# A nanobody against the helical face of a DUF465 protein

An aspartate near the end of the target chain stood out in this site, ringed by hydrogen bonds from the binder's CDR2 loop. The target was a DUF465 domain-containing protein from Bradyrhizobium, and the binder was a 123-residue nanobody that lay across its helices, using framework residues as well as loops. Every structure and every effect on binding described here was computed rather than measured.

Target sequence: MDRATLLRHLAEAERHVADGERHIARQEELINELRRDGHDLETASEVLATMQQSQVLHLEHRDRILREIDELE

Starting nanobody: EVQLLESGGGEVQPGGSLRLSCAASGFTVSSSRMSWYRQAPGKQREWVSTISSKGNAYYAESVKGRFTISRDNAKNTLYLQMSSLRAEDTAVYYCATTAYVRGGGRYLIRLYWGQGTLVTVKP

Predicted structure:
């Protein structure tokens, strides 16, 4: 895969990382609101765990792209 | 433990320059993937730049040619040199790194970042 294509994939992968962090932050805010109000946290915590797992995949994918680009340099 | 502390933010005129610093502890900057992200008021956090473990620099299109990421191994510090600043560059800037964290007998990759430093480019 050429350098220009890998750079486009890197930018896309970095967008997914940033989006994932945003989604996690929003979910953490929701959990804090529910805790403050004395509501059940189970469902919101399961969603957070799913978001965290997706973020691990985003970060691993980004790191693979970075390793590939660095091999061309 | 991994800690990141951003500094160097402030107010600046359009066309101006600033250098942001990110003091790191708990790991060695020289061999680490490190990034800058930013979040404008009311906007989504977005990627700005990444320096790879080999030291190669990569940039989002919106900042390419205007920003330079670098690191100083002696000070264990990451930098972002910003020039030709525009109003749309106004944001809180976050330094970030990834590390593998041990969880349940295996290693999981995790993103760490600091508290951020505010850059305001006057309209």
């Amino acid at each position: 895969m050429d350098r220009a294509t890998l750079l486009r994939h890197l930018a896309e992968a970095e967008r997914h990382v940033a989006d994932g962090e945003r989604h996690i932050a929003r979910q953490e805010e929701l959990i804090n609101e529910l805790r403050r109000d004395g509501h059940d946290l189970e469902t919101a915590s399961e969603v957070l765990a799913t978001m965290q797992q997706s973020q691990v995949l985003h970060l691993e994918h980004r790191d693979r792209i970075l390793r590939e680009i660095d091999e061309l340099e | 433990e991994v800690q990141l502390l951003e500094s160097g933010g402030g107010e600046v005129q359009p066309g101006g320059s600033l250098r942001l610093s990110c003091a790191a502890s708990g790991f060695t900057v020289s061999s680490s993937r490190m990034s800058w992200y930013r979040q404008a008021p009311g906007k989504q956090r977005e990627w700005v730049s990444t320096i790879s473990s080999k030291g190669n620099a990569y940039y989002a299109e919106s900042v390419k040619g205007r920003f330079t990421i670098s690191r100083d191994n002696a000070k264990n510090t990451l930098y972002l040199q910003m020039s030709s600043l525009r109003a749309e560059d106004t944001a809180v800037y976050y330094c970030a790194t990834t590390a593998y964290v041990r969880g349940g007998g295996r290693y999981l990759i995790r993103l760490y970042w600091g508290q951020g430093t505010l850059v305001t480019v006057k309209p």

Numbering is sequential along each chain and follows no antibody scheme. Each trial made one replacement in the baseline, the best nanobody up to that point.

## The centre of the interface

The first trial, Y100F, removed the hydroxyl from a CDR3 tyrosine that only grazed target D63. I read the prediction as a large loss for binding. The variant could not be placed reliably on the target, and the tyrosine's faint contact did not explain so great an effect.

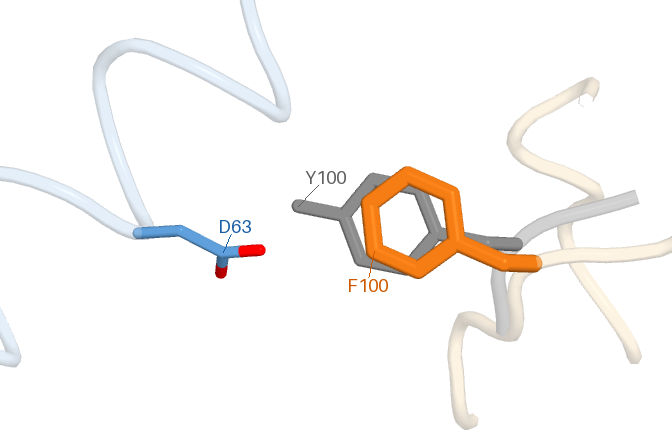
Y100F laid onto the earlier pose near target D63, with the old side chain gray, the new one orange and target residues blue. Each close-up shows one of several predicted models, with close polar atoms joined by dashes; the text follows the consensus of the predictions, so the two can differ.

S35K put a long, positive side chain in place of a CDR1 serine that lightly touched target E14 and R62. With this replacement, predicted binding came out far weaker than for the baseline. No dependable pose emerged, possibly because lysine needed more room than the space between those residues allowed.

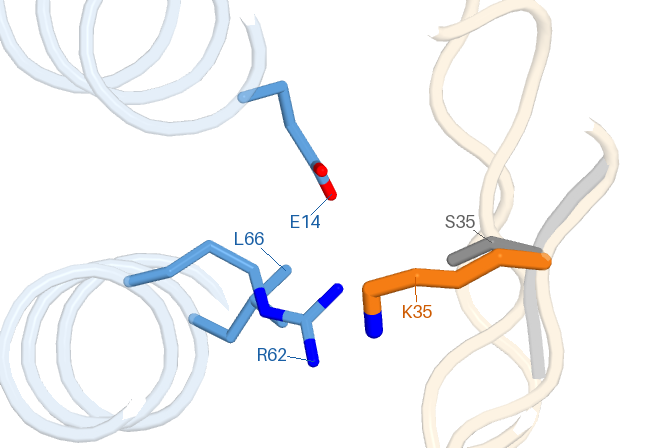
S35K laid onto the earlier pose, with target E14, R62 and L66.

## CDR2 and the target's D70

S52V replaced a CDR2 serine that was hydrogen-bonded to target D70. The modelled complex held together far less tightly than the baseline. Its geometry was uncertain, but valine has no hydroxyl and would probably have left the carboxylate facing a branched hydrocarbon.

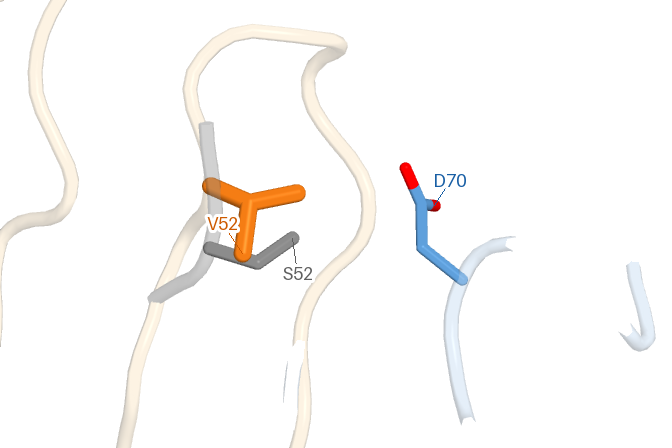
S52V beside target D70.

Y58W enlarged a CDR2 tyrosine that rested on target L7, L10, L66 and I69 while donating a hydrogen bond to D70. As computed, this was a severe loss for binding, with no trustworthy pose. Tyrosine seemed to suit the boundary between a hydrophobic patch and an acid, whereas the wider indole may have fitted neither.

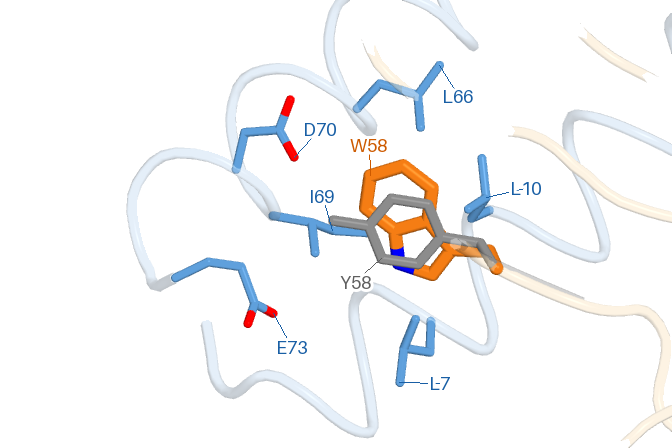
Y58W laid onto the earlier pose, with target L7, L10, L66, I69, D70 and E73.

S52H exchanged the serine bonded to target D70 for an imidazole ring. Binding was predicted to be much weaker than for the baseline, and the nanobody found no convincing placement. Histidine can donate hydrogen bonds, so the difficulty more likely lay in its size or geometry.

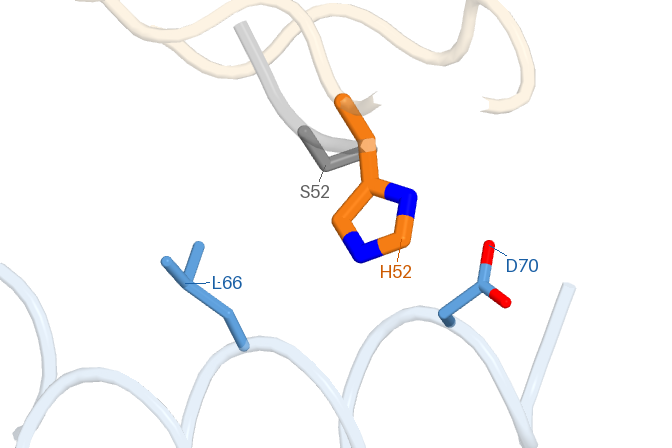
S52H with target L66 and D70.

S52K offered target D70 a positive charge in place of the same serine's hydrogen bond. This complex was expected to bind far less tightly than the baseline. Again there was no reliable pose, which suggested that an opposite charge could not compensate for a long side chain in a close-fitting position.

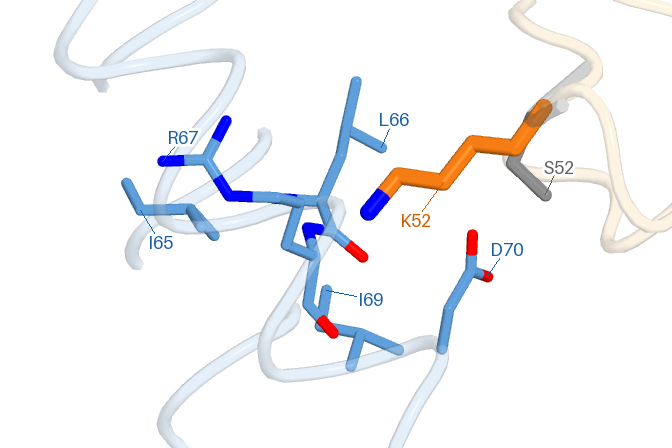
S52K laid onto the earlier pose, with target I65, L66, R67, I69 and D70.

S53R lengthened the next CDR2 serine, which made only glancing contact with target D70. The prediction amounted to a gain for binding, and the variant became the baseline. The arginine also scarcely reached D70, so direct contacts did not explain the gain. Longer-range attraction to this acidic end of the target was one possibility.

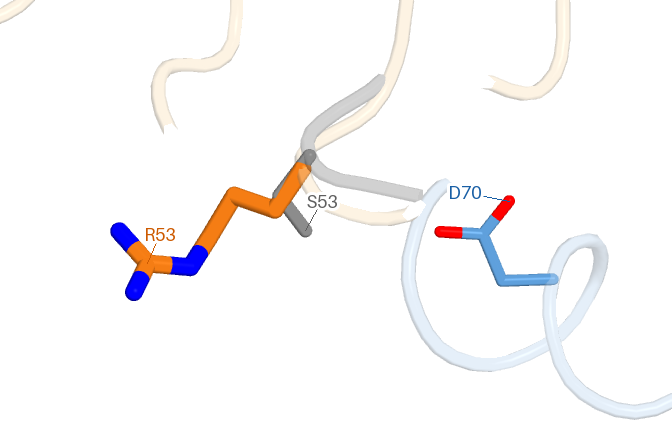
S53R near target D70.

K54S, made with R53 now in place, shortened a CDR2 lysine that lay against target D70. Computed binding came out far weaker than for the baseline. The nanobody adopted a different pose, in which the serine had no lasting contact with the target. The lysine's reach and charge may have helped to hold the original orientation.

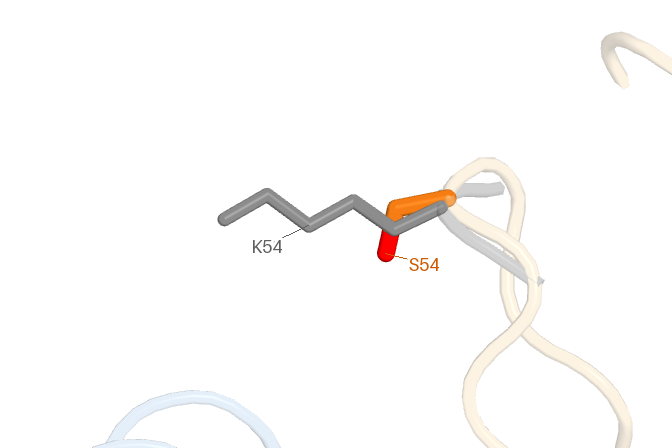
K54S with the old binder laid onto the new pose, and no target residue near enough to draw.

S52G removed the side chain through which binder S52 bonded to target D70. The modelled complex bound less tightly than the baseline. Glycine hardly met D70, and binder K54 and Y58 also lost their hold on it, although binder R33 gained a salt bridge to it and moved clear of target R67. Glycine cost less than the larger substitutes, probably because it gave up the hydroxyl without adding bulk.

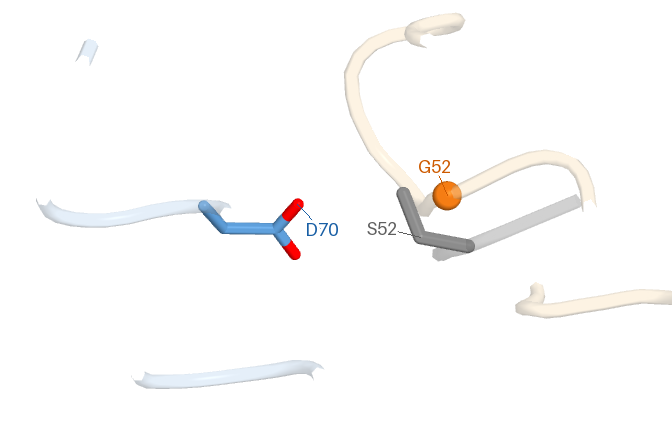
S52G beside target D70.

## The flanks and the space between target E14 and R62

L108V trimmed a CDR3 leucine that just brushed target V56. I took this to be a non-event for predicted binding, and the baseline kept its leucine. Valine made no persistent target contact, consistent with a peripheral position that contributed little in this design.

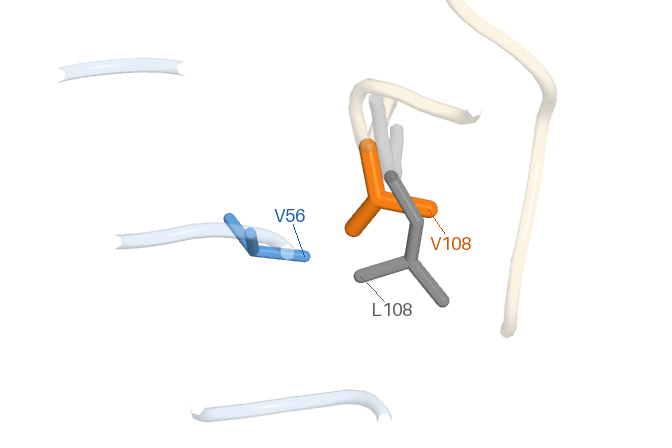
L108V near target V56.

On the CDR2 flank, K54N put a neutral amide in place of the lysine resting on target D70. Predicted binding came out much weaker than for the baseline, and no credible pose was found. Asparagine and serine are both polar, so what they lacked here was probably length, positive charge or both.

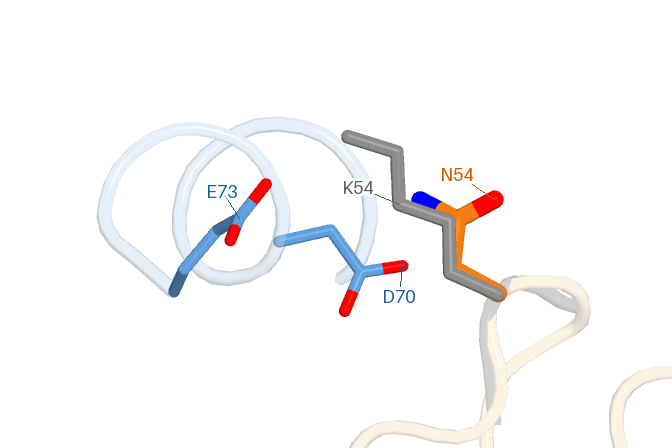
K54N laid onto the earlier pose, with target D70 and E73.

S35D introduced an acid where the CDR1 serine skimmed target E14 and R62. The complex was predicted to bind less tightly than the baseline. Aspartate formed a salt bridge with R62 but sat close to the like charge of E14. Binder Y37 and Q44 gained hydrogen bonds to target R62 and R22, respectively, while binder W47 lost its packing on target A11. Repulsion from E14 may have outweighed the new bonds.

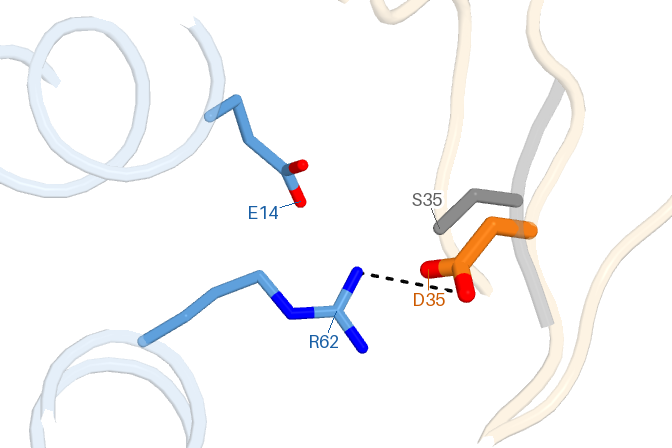
S35D with target E14 and R62.

R110G stripped the side chain from a CDR3 arginine in marginal contact with target Q52 and L59. By my reading of the prediction, this was a major loss for binding. No pose could be trusted, and the sparse earlier contacts offered little explanation. Glycine may have loosened the loop, besides removing a positive charge near an acidic surface.

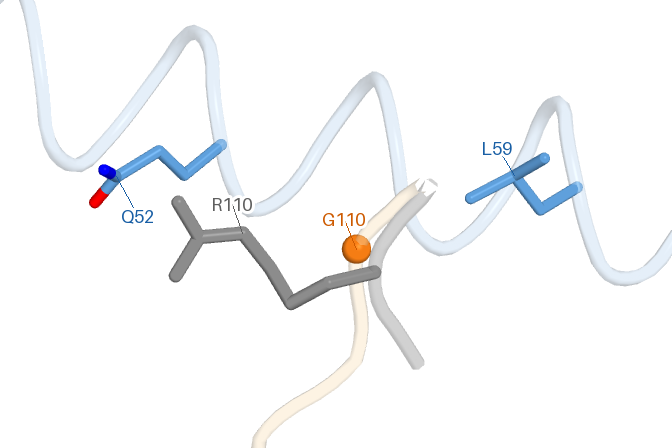
R110G laid onto the earlier pose, with target Q52 and L59.

S35E placed a longer acid at the serine that grazed target E14 and R62. With glutamate, modelled binding came out far weaker than for the baseline. The nanobody took another pose, where the glutamate formed a salt bridge with the target's R35, outside the original site. The original arrangement presumably could not accommodate its length and charge.

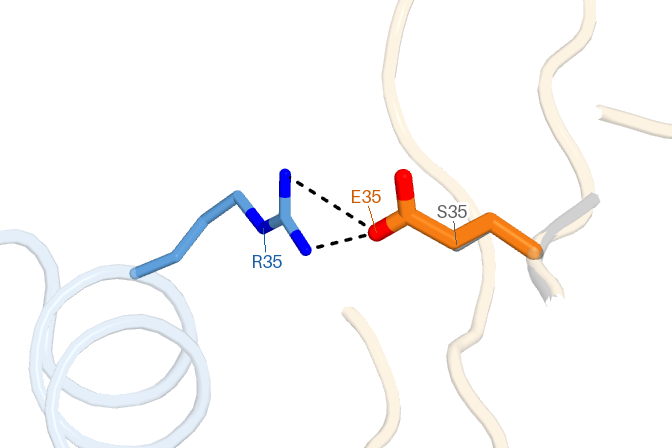
S35E with the old binder laid onto the new pose, showing target R35.

S35N tested an uncharged amide at the same serine beside target E14 and R62. The computed complex was far less tightly bound than the baseline and had no well-defined pose. Since positive, negative and neutral replacements had all fared worse, serine's small size seemed important, with aspartate perhaps partly rescued by its salt bridge.

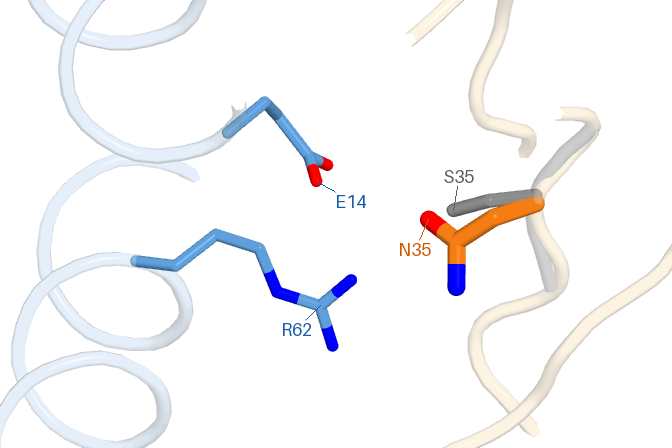
S35N laid onto the earlier pose, with target E14 and R62.

## CDR3 and CDR1 along target L59 to L66

L111N made a polar residue of the CDR3 leucine that nestled against target E21 and L59. The predicted result was a large loss for binding. Asparagine kept the contact with L59 but lost E21. Elsewhere, binder T98 and Y100 gained hydrogen bonds to target R62 and D63, respectively, and binder I109 reached target E60. These additions apparently could not replace the leucine's nonpolar packing.

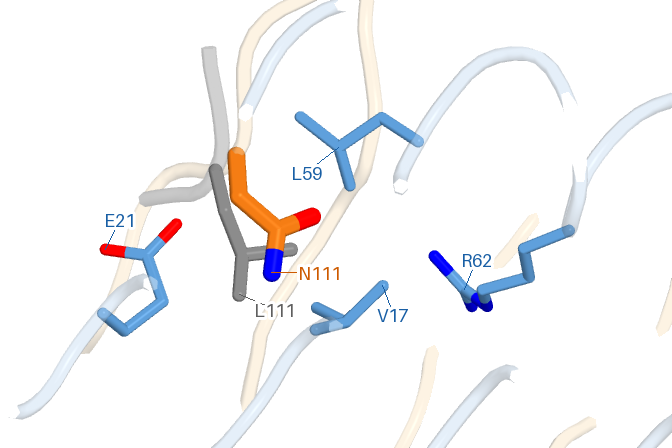
L111N with target V17, E21, L59 and R62.

R33I replaced a CDR1 arginine that leaned on target D63 and formed a salt bridge with it, while lying near the like charge of target R67. With isoleucine, predicted binding came out stronger, and this variant became the baseline. The new side chain packed against both D63 and target L66. Hydrophobic contact and relief from repulsion were plausibly worth more than the salt bridge.

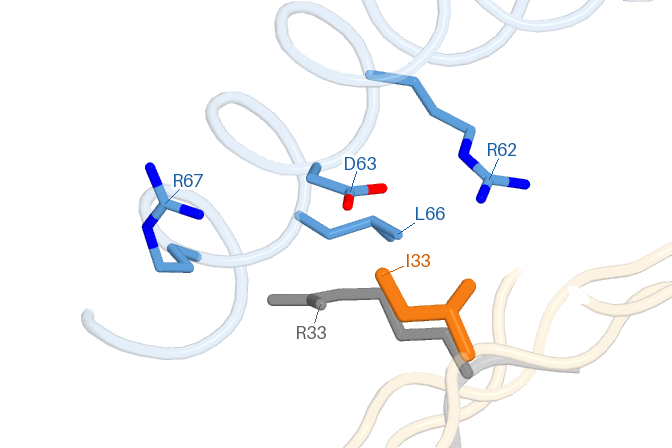
R33I with target R62, D63, L66 and R67.

I109K put a flexible, charged side chain in place of a CDR3 isoleucine seated on target V56 and L59. The modelled complex bound more tightly than the baseline, and the replacement was carried forward. Lysine retained only L59 and formed no salt bridge. Binder Y37 gained a hydrogen bond to the backbone of target E14, binder T98 bonded to target R62, and binder L108 settled against target Q52. Meanwhile, binder L111 left target L59, and binder W113 lost a hydrogen bond to target E21. The gain may have reflected this wider adjustment or general attraction to nearby acids.

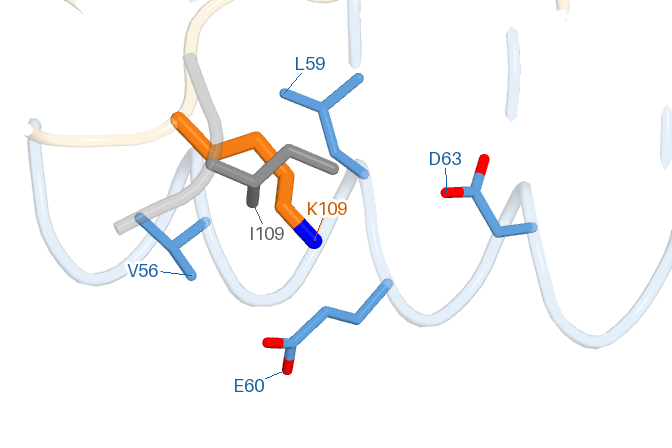
I109K with target V56, L59, E60 and D63.

I33F substituted an aromatic ring for the isoleucine lying against target D63 and L66. I read the computed outcome as a loss for binding, and isoleucine stayed. Phenylalanine touched the same residues and binder K109 gained a salt bridge with D63, but binder Y37 lost its bond to the backbone of target E14. The larger ring may have shifted how the nanobody sat.

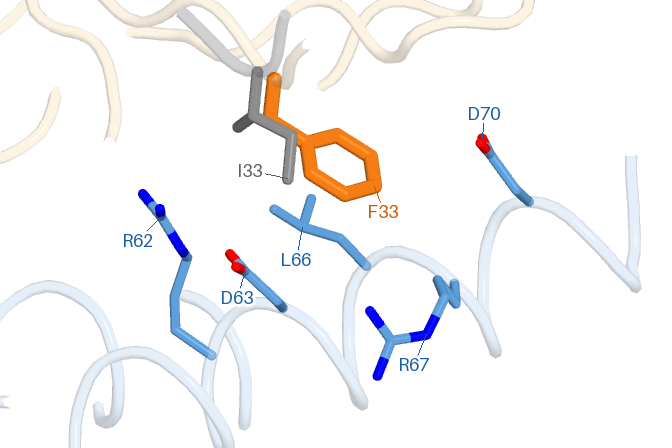
I33F with target R62, D63, L66, R67 and D70.

## The interface as a whole

The best design carried R33I, S53R and I109K. It was predicted to bind far better than the starting nanobody, and its interface was modelled with confidence.

Final nanobody: EVQLLESGGGEVQPGGSLRLSCAASGFTVSSSIMSWYRQAPGKQREWVSTISRKGNAYYAESVKGRFTISRDNAKNTLYLQMSSLRAEDTAVYYCATTAYVRGGGRYLKRLYWGQGTLVTVKP

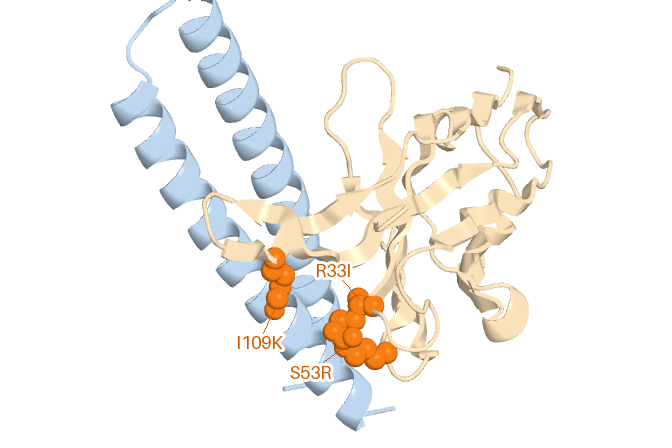
The final complex, with the target pale blue, the binder pale orange and side chains that differ from the start as orange spheres.

The predictions favored a CDR2 fitted closely around target D70: a small hydroxyl at binder position 52, long positive side chains at 53 and 54, and a tyrosine at 58 spanning the acid and the adjacent hydrophobic patch. In CDR1 they favored serine at 35, and isoleucine over arginine or phenylalanine at 33. In CDR3 they favored tyrosine at 100, lysine at 109, leucine at 111 and arginine at 110, which in the final model formed salt bridges with target E21 and E28. Binder Y37, W47 and T50 met target E14, and binder Q44, N56 and W113 extended the interface, although none of these was varied.

The predictions disfavored added bulk at binder positions 35, 52 and 58, shortening at 54 or 110, and a polar amide at 111. Overall, they favored a binder that brought positive charge to this acidic face where there appeared to be room, while keeping its small residues and nonpolar packing where the fit was close.